Designing a minibinder against a molybdopterin synthase sulfur carrier subunit

A phenylalanine on a strand marks the middle of this site, with hydrophobic neighbors close by and arginines around the rim. It belongs to our target, the molybdopterin synthase sulfur carrier subunit of a Gammaproteobacteria bacterium. All structures and outcomes here are computed, and none has been confirmed by experiment.

Target: MWVPRPGTMSPSKSVRLLYFAALAEALGMTAEEVPLPPGTDRVEDLLAWLRERGGPFASFTPERVQVTVNRQFAQASTPIAPGDEIALIPKRGT

Starting binder: SEIDRKMKELKALYKKIKEKNLTEEHKEFLEDIYDNAIEQKRFLMKRLKKAKSEEEYQKILEEIEEHIDVAIFLLKRLEKIIEEEEQ

Modelled complex:
Amino acid sequence: MWVPRPGTMSPSKSVRLLYFAALAEALGMTAEEVPLPPGTDRVEDLLAWLRERGGPFASFTPERVQVTVNRQFAQASTPIAPGDEIALIPKRGT
Amino acid sequence: SEIDRKMKELKALYKKIKEKNLTEEHKEFLEDIYDNAIEQKRFLMKRLKKAKSEEEYQKILEEIEEHIDVAIFLLKRLEKIIEEEEQ
Repeated sequence: MWVPRPGTMSPSKSVRLLYFAALAEALGMTAEEVPLPPGTDRVEDLLAWLRERGGPFASFTPERVQVTVNRQFAQASTPIAPGDEIALIPKRGT
Repeated sequence: SEIDRKMKELKALYKKIKEKNLTEEHKEFLEDIYDNAIEQKRFLMKRLKKAKSEEEYQKILEEIEEHIDVAIFLLKRLEKIIEEEEQ
């Protein structure tokens, strides 16, 4: 098994996004490392930034997507920081 | 394999929680988390078959484990919430 060296995937300015199920299918990808944009301090800021990317990202709203931060359920106001793992999981119905 | 071990843990958690008296909201969360994890593993296994290098292969294996770990933690969290509400 290949294991990354310490520092190979440096979290100093980025977050790791995990896209689940229908989100991954629509995007054609399951994970990515992205630089955390300036002023992106909370989950709601990240979701807004993702929506600005357009296409399938346009539907990334709190009503349609459940977010976790470091494997804990998160709210719109939950803080985020470089190095965080953020999962985006589609919500079924209301 | 490590993936098989983690999937067994996930399935056991799913079954354990499913047998409780669940609110409709908790039942939806349970099914959503589990179904999303199964579908995600299936997608990543398809990508694993297309890996072009040992480096890519190992990276995809790590992604599978990451997604399963998220699901396991979420089900453990859900279980604790349900238990707290029962008191």

That phenylalanine is the target's F20, and the 87-residue binder meets it with helices 2 and 3. Each step mutates the running best and is compared with it. Mutations are always in the binder. Both chains start with an F73, so watch which is meant.

We begin with E66S and D69Y on helix 3. According to the prediction, this variant binds far worse than the starting design, which we keep. E66 forms a salt bridge with target R16 and rests against L18, while D69 pairs with target R71. The variant has no reliable pose. Removing both acids may be responsible, or adding a bulky ring, but we cannot separate the mutations.

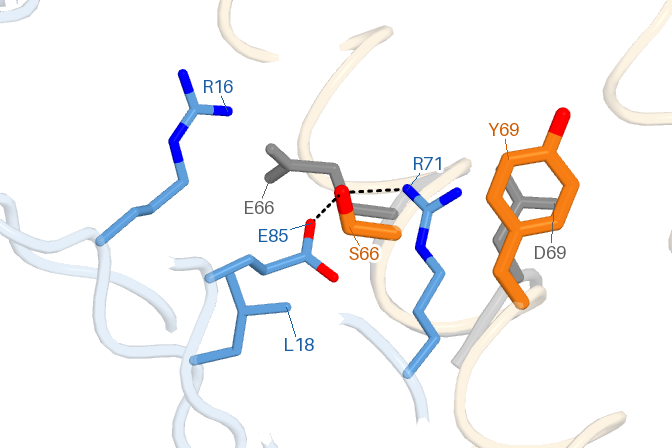
E66S and D69Y near target R16, L18 and R71, with old side chains gray, new ones orange and target residues blue. The close-ups each come from a single predicted structure, whose polar contacts are dashed; the text follows the consensus of the predictions, so the two can differ.

Swapped into the running best, E66R and V70H impair predicted binding and are dropped. Again the model cannot place the binder with confidence. Arginine would face target R16 with a like charge, and histidine would put a polar ring where valine touches target F20. Either could hurt.

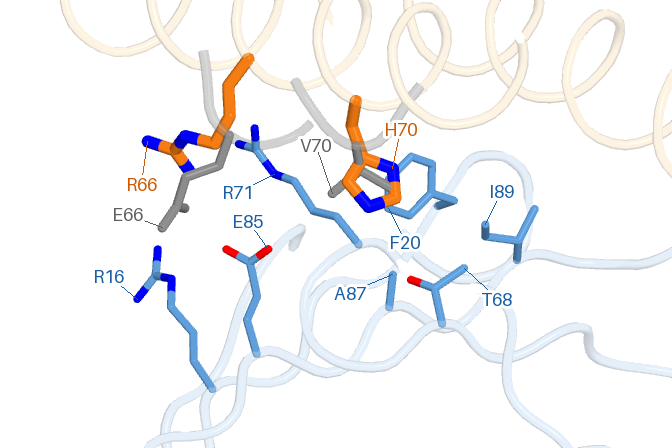
E66R and V70H with target R16, F20 and E85.

Next is L74E, on helix 3. It probably leaves the binder holding the target far less tightly, and we discard it. Leucine lies against target T68 and F73, whereas the glutamate variant finds no convincing pose. Burying a charge on a largely nonpolar patch is the likely cost.

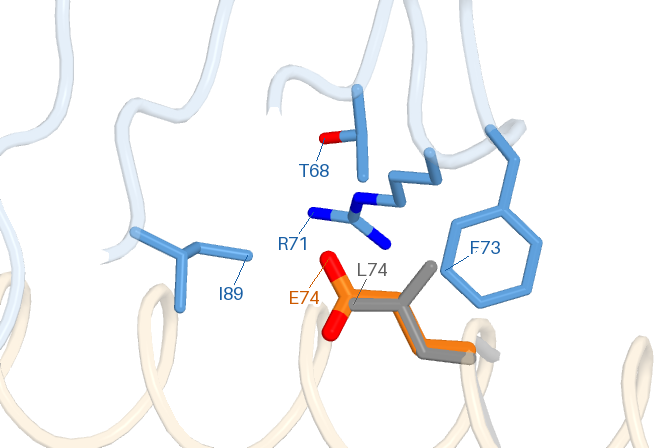
L74E with target T68, R71 and F73.

Put simply, Q58L is predicted to make the binder stick much as before, so Q58 stays. Neither side chain at this helix 3 position keeps a steady hold on the target, although binder F43 picks up target A24.

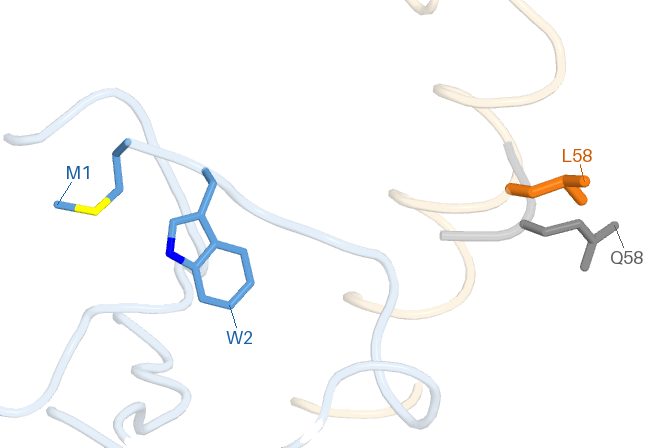
Q58L with target M1 and W2.

Computed for Q40R with F73L: much weaker binding, so neither is kept. Q40, on helix 2, hydrogen bonds to the backbone of target Y19 and A21 and touches F20. The binder's F73 leans on target R71. No dependable pose remains. Arginine may be too long for the space beside that backbone, but F73L could also contribute.

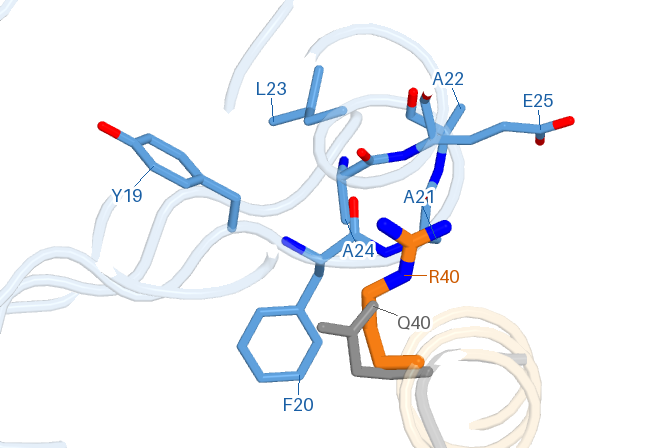
Q40R near target Y19, F20 and A21, with the variant laid onto the earlier design's pose.

With F43Y and D69T applied, predicted binding is enhanced, and this becomes the running best. On helix 2, F43 touches target E25, while tyrosine also reaches A24 and T30. Threonine gives up the salt bridge to target R71 and only grazes it, as binder L74 gains contact there. Binder R47 loses its hydrogen bond to target T30. The tyrosine's broader contact may outweigh the losses, though neither mutation is tested alone.

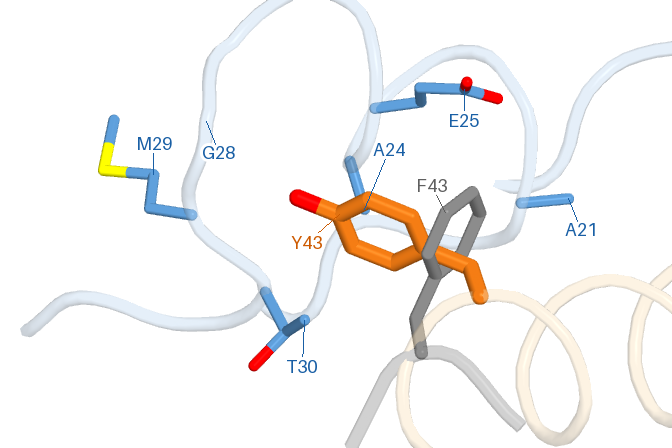
F43Y with target A24, E25 and T30.

According to the prediction, N36G, on helix 2, binds far better than the running best and replaces it. Asparagine contacts target F20, A21, I89 and P90 and hydrogen bonds to the P90 backbone. Glycine merely brushes this surface, but look at its neighbors. Binder F29 now meets target F73, E31 forms a salt bridge with target R92, and D32 hydrogen bonds to target Q66. Some contacts go, including D35's salt bridge to R92. Glycine usually destabilizes a helix, but here removing the side chain plausibly lets the helix settle closer.

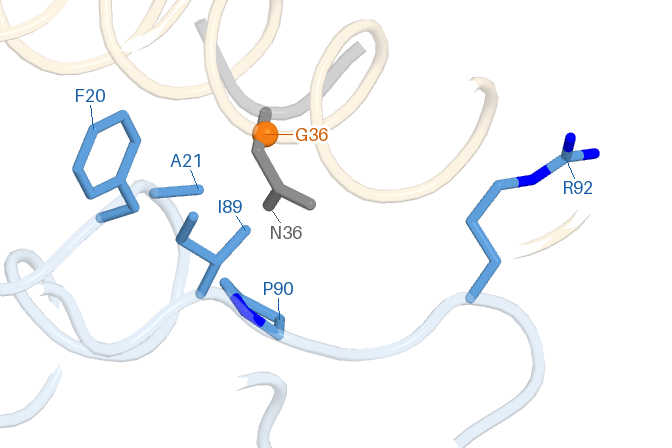
N36G with target F20, A21, I89 and P90.

Swapping in D35E, also on helix 2, does not appreciably alter predicted binding, so we retain D35. Both acids lie against target R92, and the extra length brings nothing new.

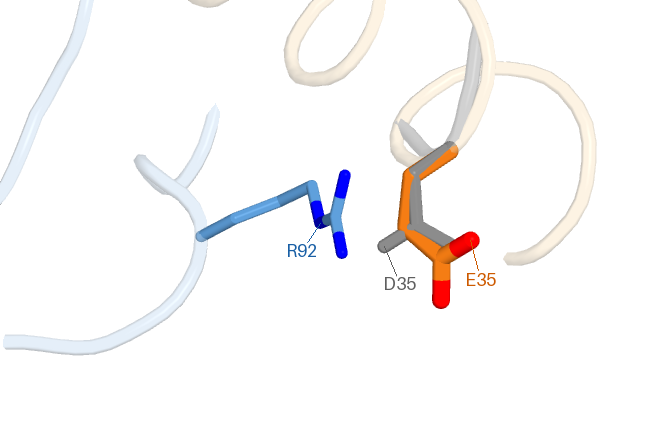
D35E beside target R92.

I81V probably leaves binding about as tight, and it is not adopted. Isoleucine, late in helix 3, only skims target F73, and valine has no lasting contact. There seems to be little to lose here.

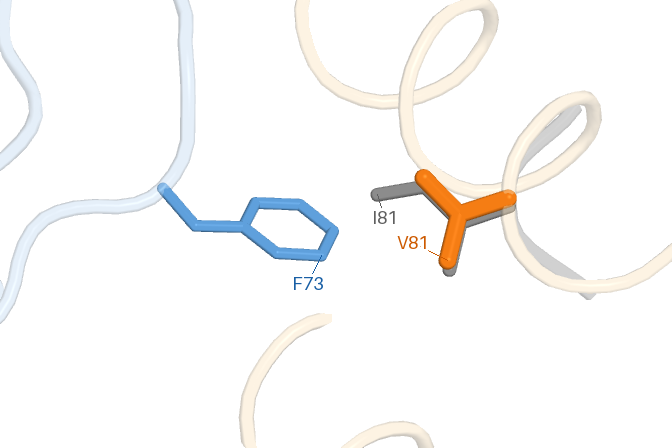
I81V beside target F73.

Put simply, L74E with L78F should make the binder stick far less tightly, and we reject the pair. By now L74 nestles among target T68, R71, Q72 and F73, and L78 also touches that phenylalanine. The variant cannot be placed reliably. L74E alone was already damaging, so we learn little about L78F.

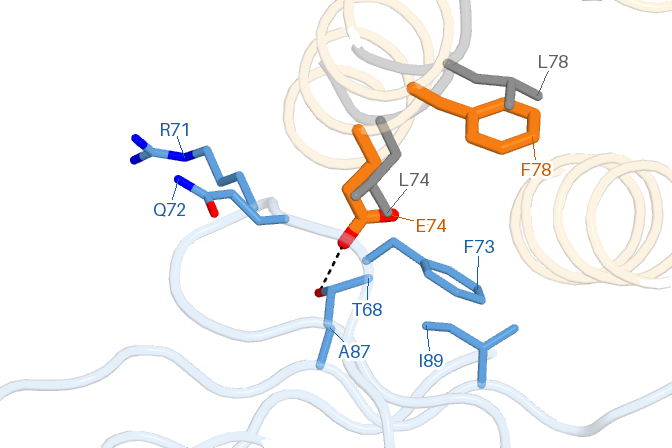
L74E and L78F with target T68, R71, Q72 and F73.

Computed for F73D, on the binder's helix 3: tighter binding, and we carry it forward. Phenylalanine simply rests against target R71, while aspartate keeps the contact and adds a salt bridge. Charge pairing is the likely gain, even though binder Q40, L44 and H67 each give up some contact.

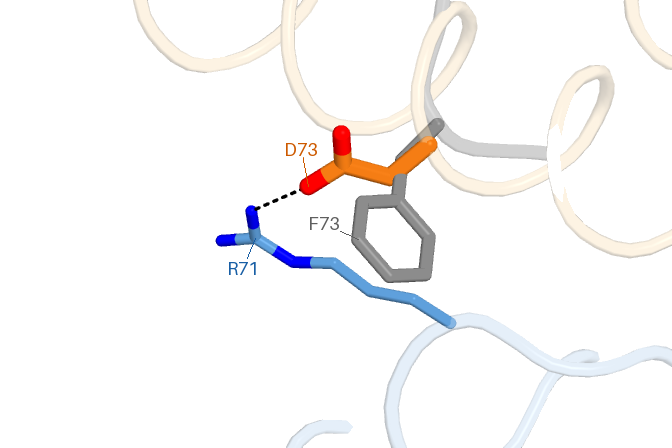
Binder F73D beside target R71.

With D32E applied on helix 2, binding is expected to be reduced, so D32 stays. Aspartate hydrogen bonds to target Q66 and the backbone of R92, and touches K91. Glutamate lies against K91 and R92 without those bonds, and gains at binder L44 and H67 do not compensate. The charge is unchanged, which suggests that length matters.

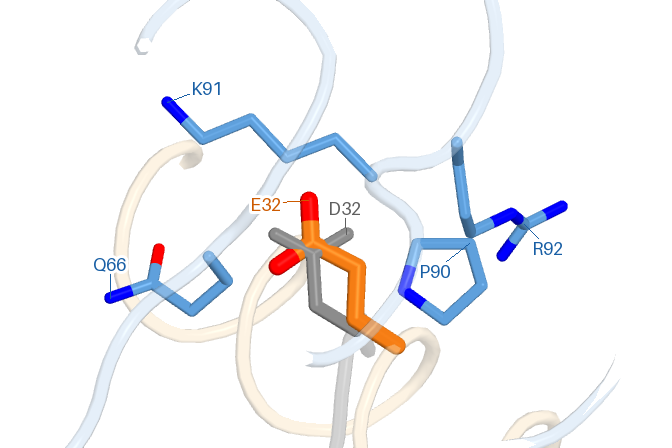
D32E with target Q66, K91 and R92.

According to the prediction, D35N binds about as well as the running best, which stands. Asparagine touches target R92 just as aspartate does, so the charge here appears dispensable.

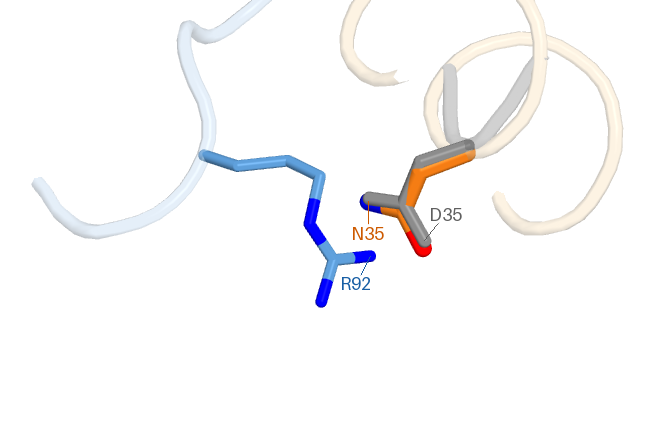
D35N beside target R92.

Swapped in on helix 2, F29M barely shifts predicted binding and is set aside. Phenylalanine covers target Q66, T68 and F73, while methionine keeps only F73. Binder D32 also loses its bond to Q66, but L44 and H67 gain contact with target T30, perhaps evening things out.

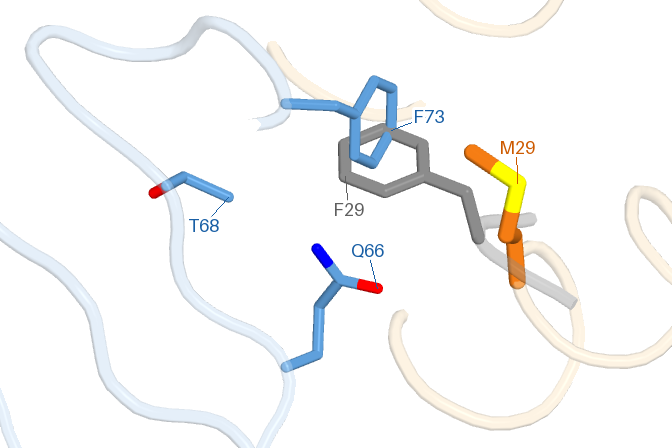
F29M with target Q66, T68 and F73.

Together, D32Y and D73E probably loosen binding, and neither is kept. Tyrosine touches target K91 and R92 but, like glutamate before it, lacks aspartate's hydrogen bonds. E73 still reaches target R71, without the salt bridge, and binder E31 loses target R92. Both positions may prefer a short acid, though the pair does not tell us which matters more.

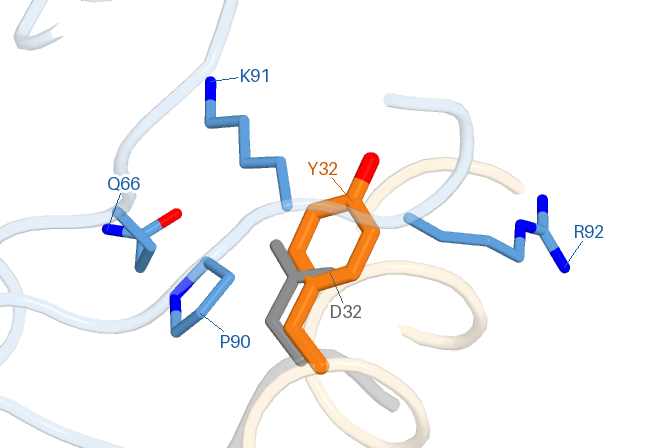
D32Y with target Q66, K91 and R92.

Put simply, I33T with Q40T, both on helix 2, is predicted to make the binder stick more tightly, giving a new running best. Isoleucine hardly reaches target Q66, T68 and I89, whereas threonine hydrogen bonds to Q66 as binder D32 lets go of it. T40 keeps the bond to the target's A21 backbone, and binder H67 takes over at Y19. Binder L44 and E66 regain target T30 and L18. Small polar side chains may suit both spots, but the credit belongs to the pair.

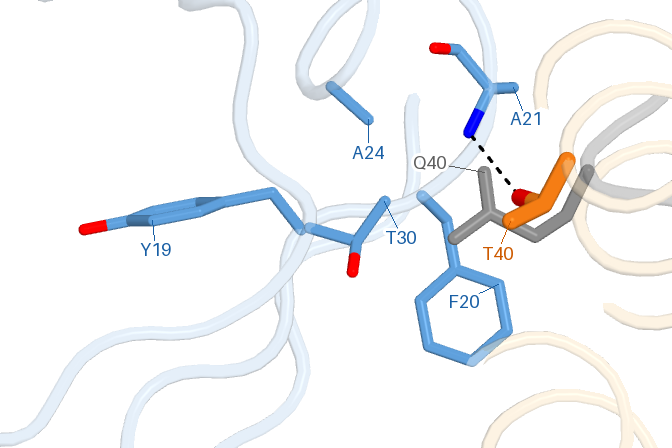
Q40T with target Y19, F20 and A21.

Computed for A37K with E63Y: far weaker binding, so the running best is unchanged. On helix 2, lysine grazes target F20 much as alanine does. On helix 3, tyrosine forfeits glutamate's hydrogen bond to target T30. Binder T33 also loses target Q66, and L74 loses target Q72 and F73. The larger side chains may disturb how the helices sit, but we cannot single out either.

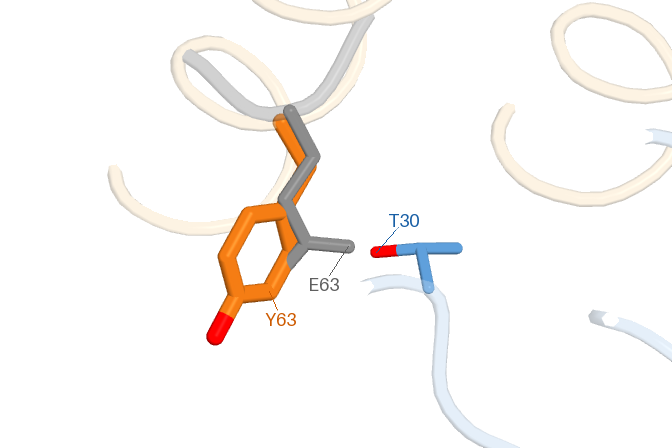
E63Y beside target T30.

The best design overall carries I33T, N36G, Q40T, F43Y, D69T and F73D. It has a confidently modelled interface and is predicted to bind far better than the start.

Final binder: SEIDRKMKELKALYKKIKEKNLTEEHKEFLEDTYDGAIETKRYLMKRLKKAKSEEEYQKILEEIEEHITVAIDLLKRLEKIIEEEEQ

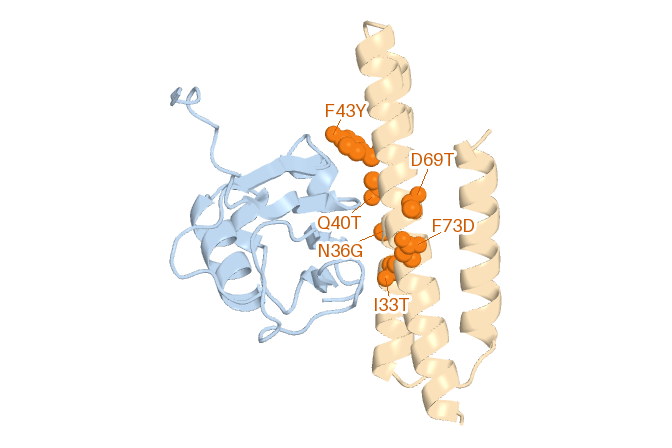
The final complex, with the target pale blue, the binder pale orange and side chains that differ from the start as orange spheres.

What does this target want? On helix 3, the predictions favor a hydrophobic side chain at binder position 74, supported by L78 and by F29 of helix 2 around target F73. V70 and H67 cover target F20. At the rim, they favor aspartate at 73 for target R71, and the best design retains E66 for target R16 and E63 for target T30.

On helix 2, they favor glycine at 36, opposite target F20 and I89, and aspartate at 32 for the target's R92 backbone, with E31 pairing with that arginine's side chain. Threonines at 33 and 40 hydrogen bond to target Q66 and A21, and tyrosine at 43 spans target A24, E25 and T30, though each was tested only in a pair. Positions 29, 35, 58 and 81 tolerate the changes tried.

The predictions argue against glutamate at 74 and longer side chains at 32. With less certainty, since the evidence comes from paired mutations, they also discourage removing the acids at 63 and 66, placing long basic residues at 37 or 40, and putting histidine at 70.